Scientist: The most distinctive feature of this site is a lone tryptophan, exposed on a loop between two helices. The target is PhoU, the phosphate transport accessory protein, from an Actinomycetes bacterium, and the binder is a 92-residue minibinder. Here are the sequences.
Target: MRSVFQDELDGVSQTLVDLSNMVSASIKKSTHALIDSDLSAAEEVISEDEKIDLVQHDLDAHIIDIIARQQPVASDLRALVTALRMSADLERMGDLSHHVAKLTRFRHPEPVVPAELKDLVHHMGTVAENLSRKVATVIETRDTAMALQVEKDDDEMDGLHRQLLGNITNASWTHGVESAIDITLLGRYYERFADHAVSVSRRVYFLVTGTFAG
Starting binder: SIIEKYRRERRIEDFKDVAEDIKENIKFAAKNKNNPNSLAVFILEFILKLLRFDPGITKDELLKIFKLHLPDFSDEIIEKIMARYEEIKEVA

Colleague: No one has measured binding here; a structure prediction model supplies both the poses and the effects we'll discuss. The tryptophan is the target's Trp173. Binder helix 2 runs past it towards the target's Ile181, Leu185 and Arg188, while binder helix 4 lies near Asp182, His99 and Arg188.

Scientist: First candidate: N37E + L44Q + E45N + A92G. On helix 2, Asn37 touches Trp173 and Ala180 and hydrogen-bonds to the backbone of Val177. Leu44 packs against Ile181, Thr184 and Leu185. Glu45 and the terminal Ala92 make only slight contact. What's the binding verdict?

Colleague: Unfavorable: much weaker predicted binding, so the start remains the best design so far. The model gives no reliable placement for the new side chains. Polar Gln44 may suit the greasy Ile181 and Leu185 poorly, but four substitutions came together and none can be singled out.

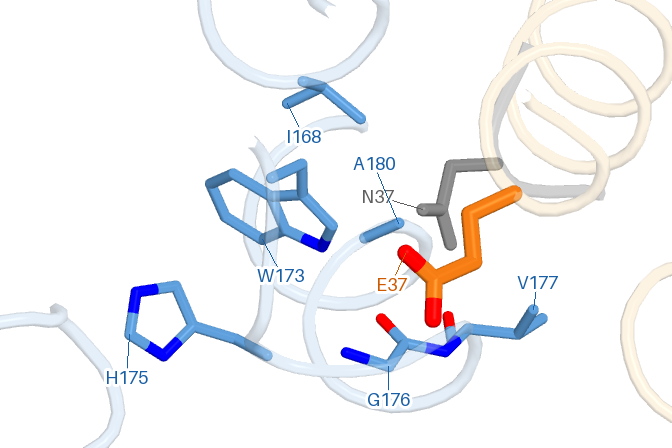
Close-up of N37E, with the old side chain gray, the new one orange and target residues, including Trp173, Val177 and Ala180, blue. Here and below, any dashes link polar atoms that lie close in one sampled model; the discussion ignores those that don't recur across predictions.

Scientist: Next, R84N alone. Arg84, on helix 4, forms a salt bridge with the target's Asp182 and packs on Ile181, though the target's Arg107 is close by. Stronger binder, weaker binder, or no change?

Colleague: Weaker binder, by a large predicted margin, and it is dropped. The interface is no longer placed with confidence. Asparagine is shorter and uncharged, so losing the attraction to Asp182 is a likely reason.

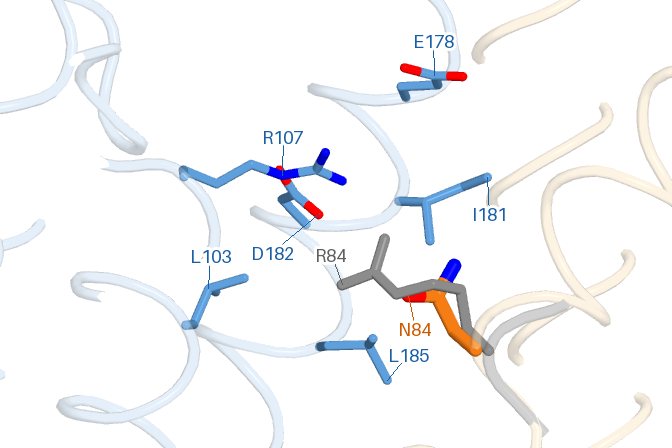
Close-up of R84N, with the target's Arg107, Glu178, Ile181 and Asp182 among the residues drawn.

Scientist: I only have budget for variants that improve binding. Does V41A qualify? Val41 sits on helix 2 against the target's Ile168 and Thr169.

Colleague: It doesn't; predicted binding goes down, and Val41 stays. Ala41 still reaches Ile168 but loses Thr169. Binder Glu45 gains contact with Leu165 and Thr184, while Val91 loses Arg188. The smaller side chain probably fills the site less well.

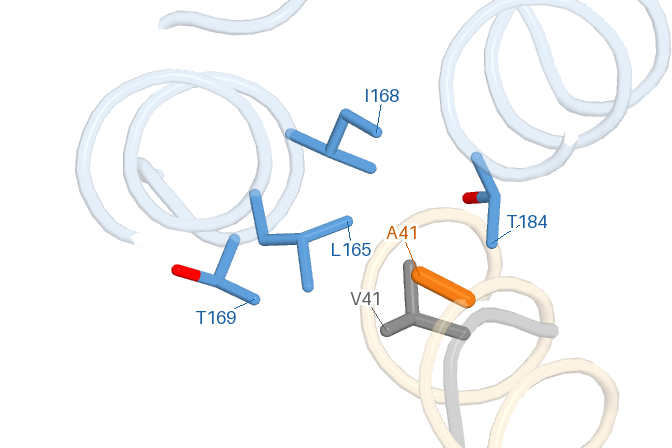
Close-up of V41A, with the target's Leu165, Ile168, Thr169 and Thr184 drawn.

Scientist: P36A, then. Pro36, early in helix 2, packs on the target's Val177. Does trimming it make this binder a better binder?

Colleague: No, it's predicted to be no different, and the best design so far is unchanged. Ala36 only grazes Val177, while binder Val91 gains a backbone hydrogen bond to Arg188. The Val177 contact seems to carry little weight.

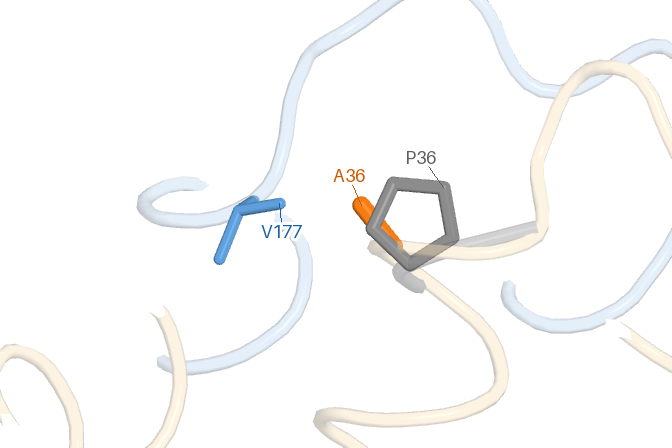
Close-up of P36A beside the target's Val177.

Scientist: Now a larger set: P36Y + S38D + L44F + A92W. Pro36 packs on Val177, and Ser38 touches Thr169 and hydrogen-bonds to its backbone. Leu44 covers Ile181, Thr184 and Leu185, and Ala92 sits loosely near Arg192. Does this variant enhance binding to the target?

Colleague: No, it sharply reduces predicted binding, and none of the four is kept. The new contacts can't be read with any confidence, so the contacts don't tell us which substitution does the harm.

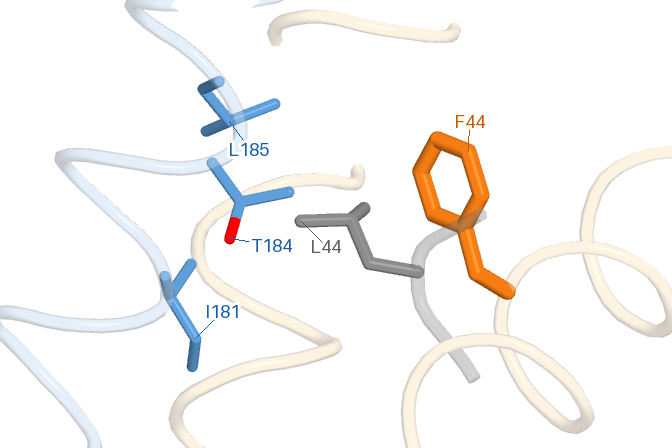
Close-up of L44F, with the target's Ile181, Thr184 and Leu185 drawn.

Scientist: What's the binding verdict on E90S? Glu90, near the end of helix 4, packs on the target's His99 and hydrogen-bonds to it. Its backbone also hydrogen-bonds to Arg92.

Colleague: Favorable: stronger predicted binding. E90S is carried forward as the best design so far. Ser90 keeps both interactions with His99, but the backbone bond to Arg92 goes, as does Asn37's bond to the Val177 backbone. Those contacts don't explain the gain.

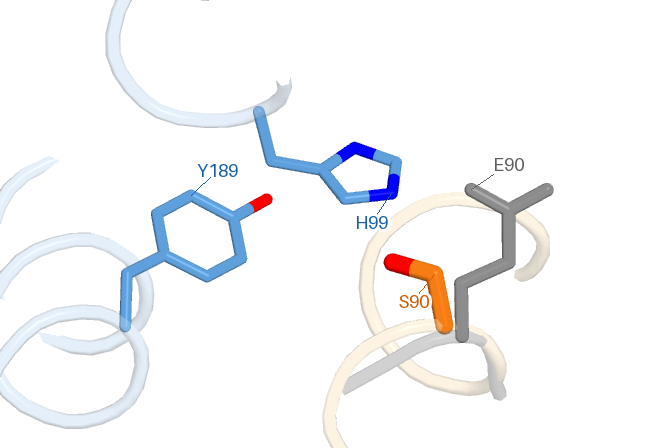
Close-up of E90S, with the target's His99 and Tyr189 drawn.

Scientist: On that background, sort V41S + E45D + E87D + S90H into a bin. Val41 packs on Ile168 and Thr169. Glu45 now has a salt bridge with Arg188, Glu87 packs on Leu185, and Ser90 engages His99.

Colleague: Weaker binder, the model predicts, so the E90S design stands. Ser41 keeps Ile168, loses Thr169 and hydrogen-bonds to Thr184. Asp45 keeps the salt bridge, Asp87 has only loose contacts, and His90 meets Asp95 and His99. Asn37 regains its bond to the Val177 backbone. Replacing greasy Val41 with a polar residue may contribute, but the set can't be separated.

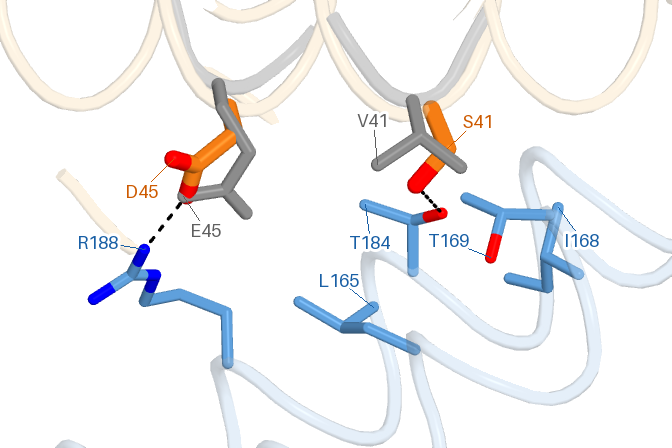
Close-up of V41S and E45D, with the target's Ile168, Thr169, Thr184 and Arg188 among the residues drawn.

Scientist: Here is L44F by itself. Leu44 touches Ile181, Thr184 and Leu185. Does it qualify for a budget reserved for improvements?

Colleague: It doesn't; predicted binding is flat, and Leu44 is retained. Phe44 keeps Thr184 and Leu185, giving up Ile181 for Arg188. Both side chains are large and greasy, which probably explains the tolerance.

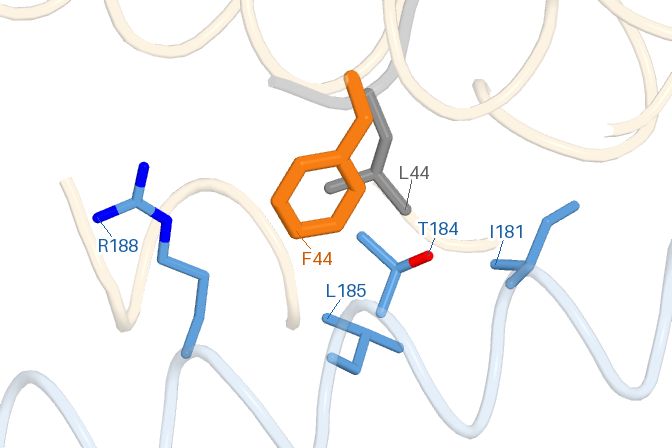
Close-up of L44F, with the target's Ile181, Thr184, Leu185 and Arg188 drawn.

Scientist: Next candidate: N37H + S38K + R52H + V91A. Asn37 touches Trp173 and Ala180; Ser38 packs on Thr169 and bonds to its backbone. Arg52, further along helix 2, lies against the target's like-charged Arg192. Val91, on helix 4, packs on Arg188, Tyr189 and Arg192, with a backbone bond to Arg192. A better binder?

Colleague: Yes, it's predicted to be. All four substitutions join E90S in the new best design so far. His37 packs on Trp173 and Thr169 and bonds to the Asn170 backbone. Lys38 keeps its packing on Thr169, and His52 makes only light contact. Ala91 keeps Arg188 and Tyr189, with a backbone bond to Arg188, as Ala92 now has too. Glu45 loses its salt bridge. Easing the charge clash at Arg192 may help, but the credit can't be divided.

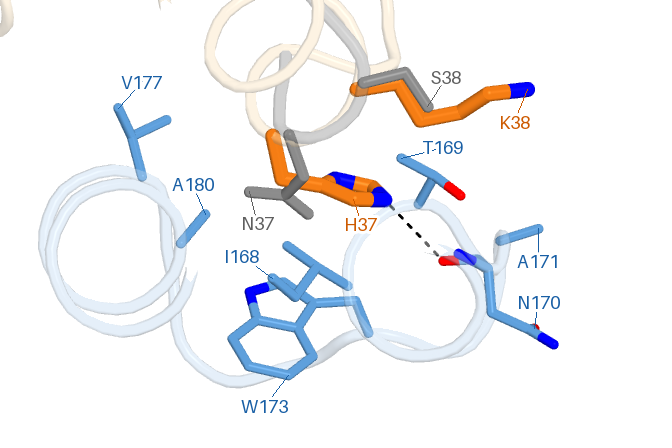
Close-up of N37H and S38K, with the target's Thr169, Asn170, Trp173 and Val177 among the residues drawn.

Scientist: From there, L44E + E87D + A91I + A92E. Leu44 still packs on Ile181, Thr184 and Leu185, and Glu87 on Leu185. Ala91 touches Arg188 and Tyr189, and both Ala91 and Ala92 have backbone bonds to Arg188. Does the variant enhance binding?

Colleague: No, predicted binding drops heavily, and the set is discarded. There are gains: Glu92 forms a salt bridge with Arg192, Glu45 forms one with Arg188, and Ile91 reaches Arg192. Asp87 keeps Leu185. Glu44, however, loses Ile181. A charge in that greasy spot is a plausible cause, though unproven within a group.

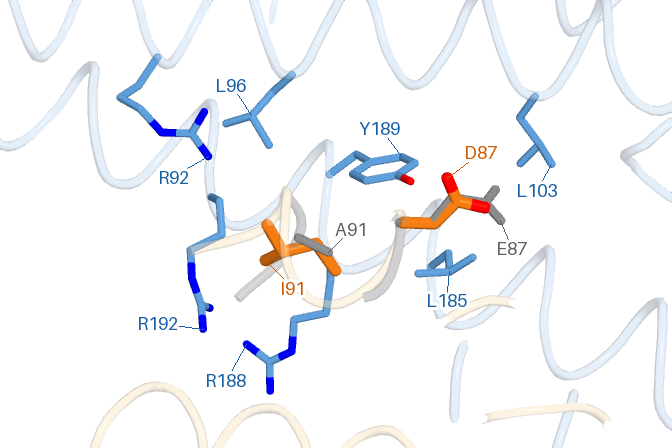
Close-up of A91I and E87D, with the target's Arg92, Leu185, Arg188, Tyr189 and Arg192 among the residues drawn.

Scientist: What's the verdict on R84E? Arg84 still pairs with Asp182, packs on Ile181 and sits near Arg107.

Colleague: Unfavorable: far weaker predicted binding, so Arg84 stays. The pose is too uncertain to list new contacts. Reversing the charge would set Glu84 against Asp182, a likely source of repulsion.

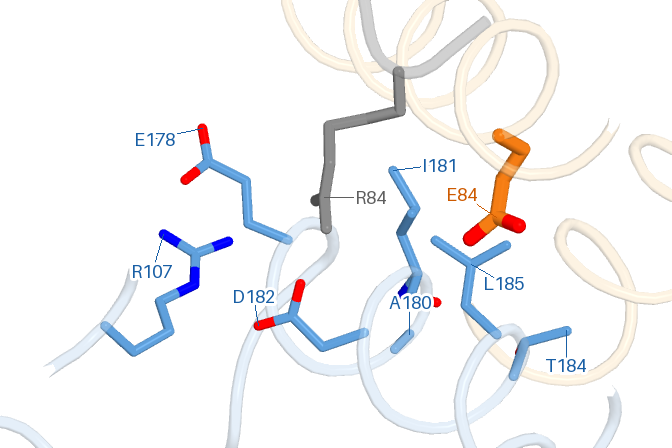
Close-up of R84E, with the target's Arg107, Glu178, Ile181 and Asp182 among the residues drawn.

Scientist: P36A again, now on the improved background, where Pro36 still packs on Val177. Stronger, weaker, or no change?

Colleague: No change in predicted binding; proline is kept. Ala36 again has only a faint touch on Val177, so this edge contact still looks dispensable.

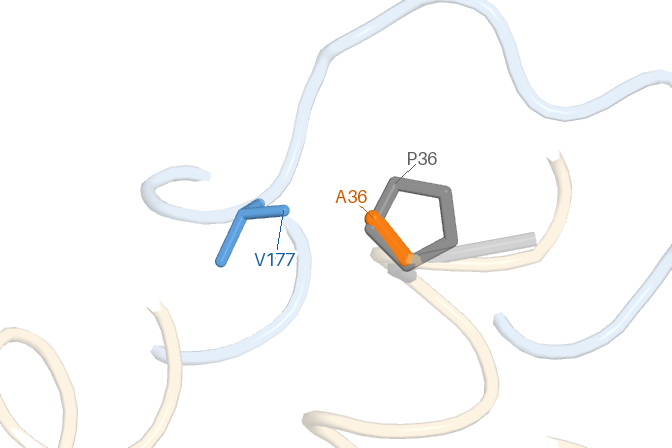
Close-up of P36A on the improved background, with the target's Val177 drawn.

Scientist: Does E86T merit the budget? Glu86 is on helix 4 but has no steady contact with the target.

Colleague: It doesn't; predicted binding is level, and Glu86 remains. Thr86 has no steady contact either, which fits the lack of effect.

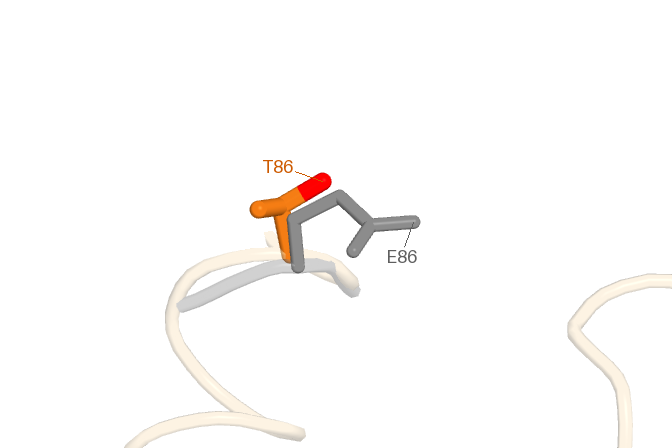
Close-up of E86T, with no target residue near enough to be drawn.

Scientist: Consider E45R + R84K + I88S + A92R. Glu45 packs on Thr184, Arg84 pairs with Asp182, Ile88 brushes Leu185, and Ala92 has its backbone bond to Arg188. A better binder?

Colleague: No, a much worse one by prediction, and it goes no further. No dependable contacts emerge. Extra positive charge near Arg188 and Arg192 may be unwelcome, but the four effects can't be untangled.

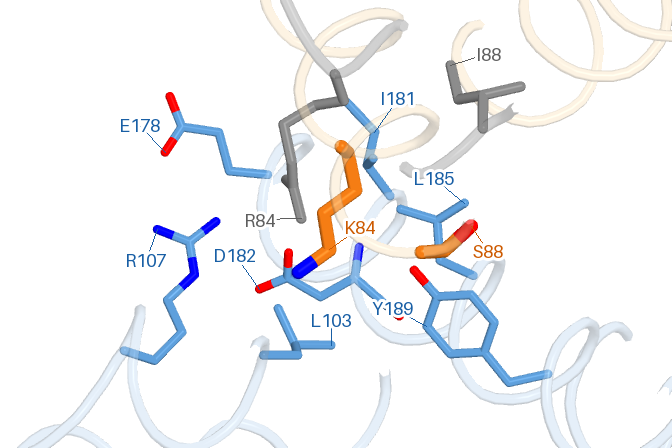
Close-up of R84K and I88S, with the target's Arg107, Ile181, Asp182 and Leu185 among the residues drawn.

Scientist: And H37S + L44T + E45D + H52E? His37 touches Thr169 and Trp173 and bonds to the Asn170 backbone. Leu44 covers Ile181, Thr184 and Leu185; Glu45 touches Thr184; His52 barely meets Arg188 and Arg192. Does this enhance binding?

Colleague: No, it reduces predicted binding, and the best design so far holds. Ser37 keeps only Trp173, Thr44 only Thr184, and Asp45 nothing steady. Glu52 gains a salt bridge with Arg188, while Ala92's backbone bond moves from Arg188 to Arg92. Lost greasy contact at position 44 may outweigh the new charge pair, though that remains a guess for a combined change.

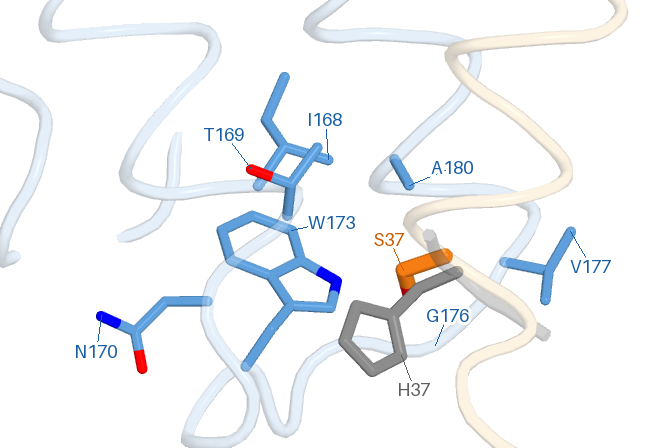
Close-up of H37S, with the target's Thr169, Asn170, Trp173 and Val177 among the residues drawn.

Scientist: The verdict on I88A, where Ile88 on helix 4 just brushes Leu185?

Colleague: Indifferent: no real change is predicted, and Ile88 stays. Ala88 brushes Leu185 too, while Arg84 shifts its packing from Ile181 to Leu185. So slight a contact probably had little to lose.

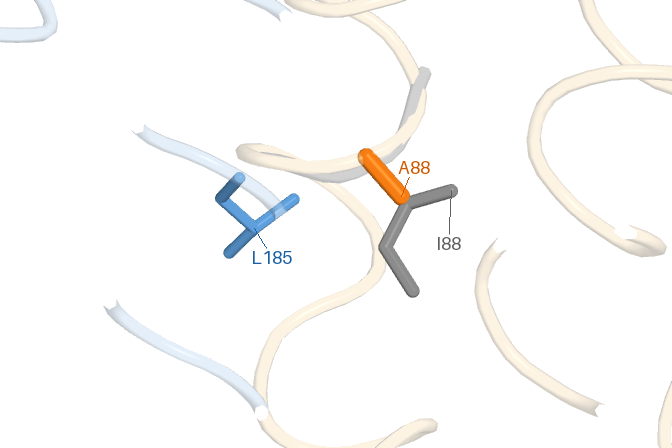
Close-up of I88A beside the target's Leu185.

Scientist: Which bin for R84K + S90Q + A91P + A92L? Arg84 pairs with Asp182 and packs on Ile181. Ser90 engages His99, with a backbone bond to Arg92. Ala91 packs on Arg188 and Tyr189, and both alanines have backbone bonds to Arg188.

Colleague: Weaker binder, with a large predicted loss; all four are rejected. The new arrangement isn't resolved with confidence. Proline fits poorly within a helix, so P91 is one suspect among four.

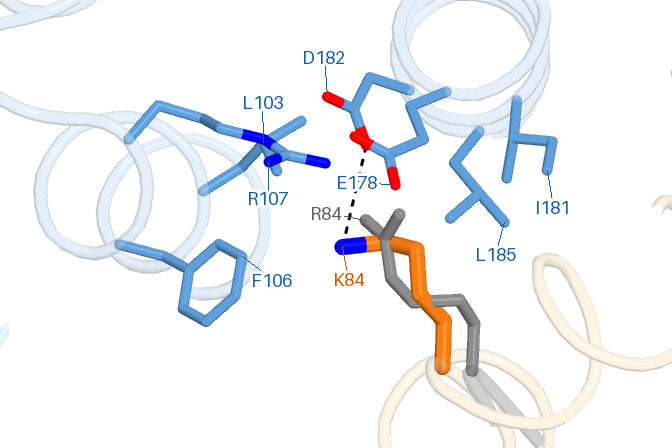
Close-up of R84K, with the target's Phe106, Arg107, Ile181 and Asp182 among the residues drawn.

Scientist: Does I81V earn a place? Ile81, on helix 4, packs on the target's Ile181.

Colleague: It doesn't; predicted binding is unchanged, so Ile81 is retained. Val81 still packs on Ile181. Ala40, Ile77 and Ile88 pick up contacts with Ile181, Val177 and Leu185, while Ala92 loses its bond to Arg188. Valine is similarly greasy, which likely explains the result.

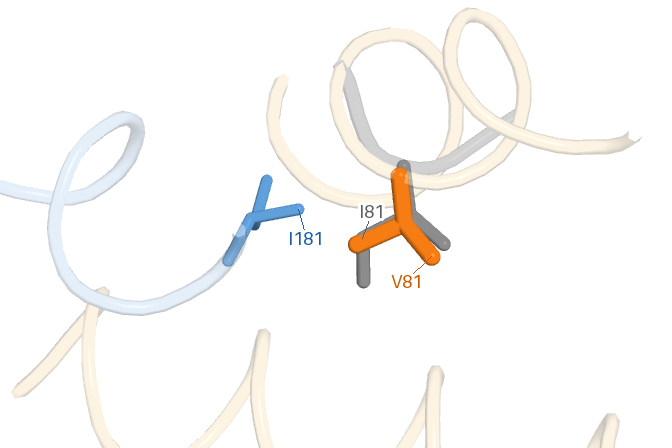
Close-up of I81V beside the target's Ile181.

Scientist: Which design finishes on top?

Colleague: The one carrying E90S + N37H + S38K + R52H + V91A, predicted to bind better than the start.
Final binder: SIIEKYRRERRIEDFKDVAEDIKENIKFAAKNKNNPHKLAVFILEFILKLLHFDPGITKDELLKIFKLHLPDFSDEIIEKIMARYEEIKSAA

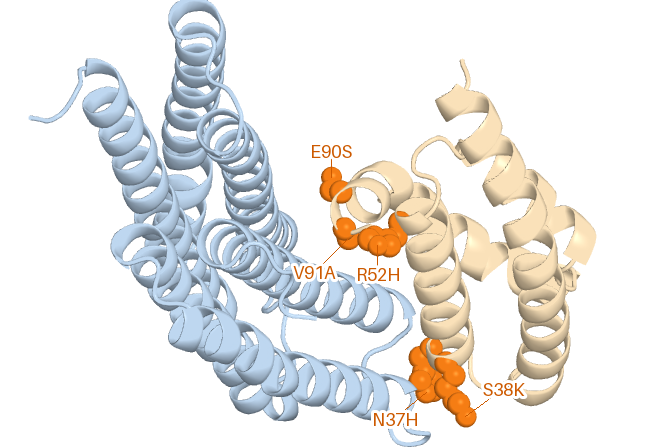
The whole final complex, with the target pale blue, the binder pale orange and the side chains that differ from the start as orange spheres.

Scientist: So what does this target want from a binder?

Colleague: The predictions favor a greasy face on helix 2. Val41 should keep its bulk against Ile168 and Thr169, since alanine alone is worse. Position 44 wants a large greasy side chain over Thr184 and Leu185: leucine and phenylalanine score alike, while glutamine, glutamate and threonine appear only in losing groups. On helix 4, Ile81 or valine suits Ile181.

Arg84 is the clearest charged requirement, facing Asp182. Avoid asparagine or glutamate there; lysine is unresolved, having failed only in company. At position 90, serine beats glutamate beside His99. His37 near Trp173, Lys38, His52 and Ala91 are favored as a set, not individually. Positions 36, 86 and 88 tolerate the single changes tried. Around Arg188 and Arg192, be wary of added positive charge, but don't expect a new salt bridge to rescue a design that loses its greasy contacts.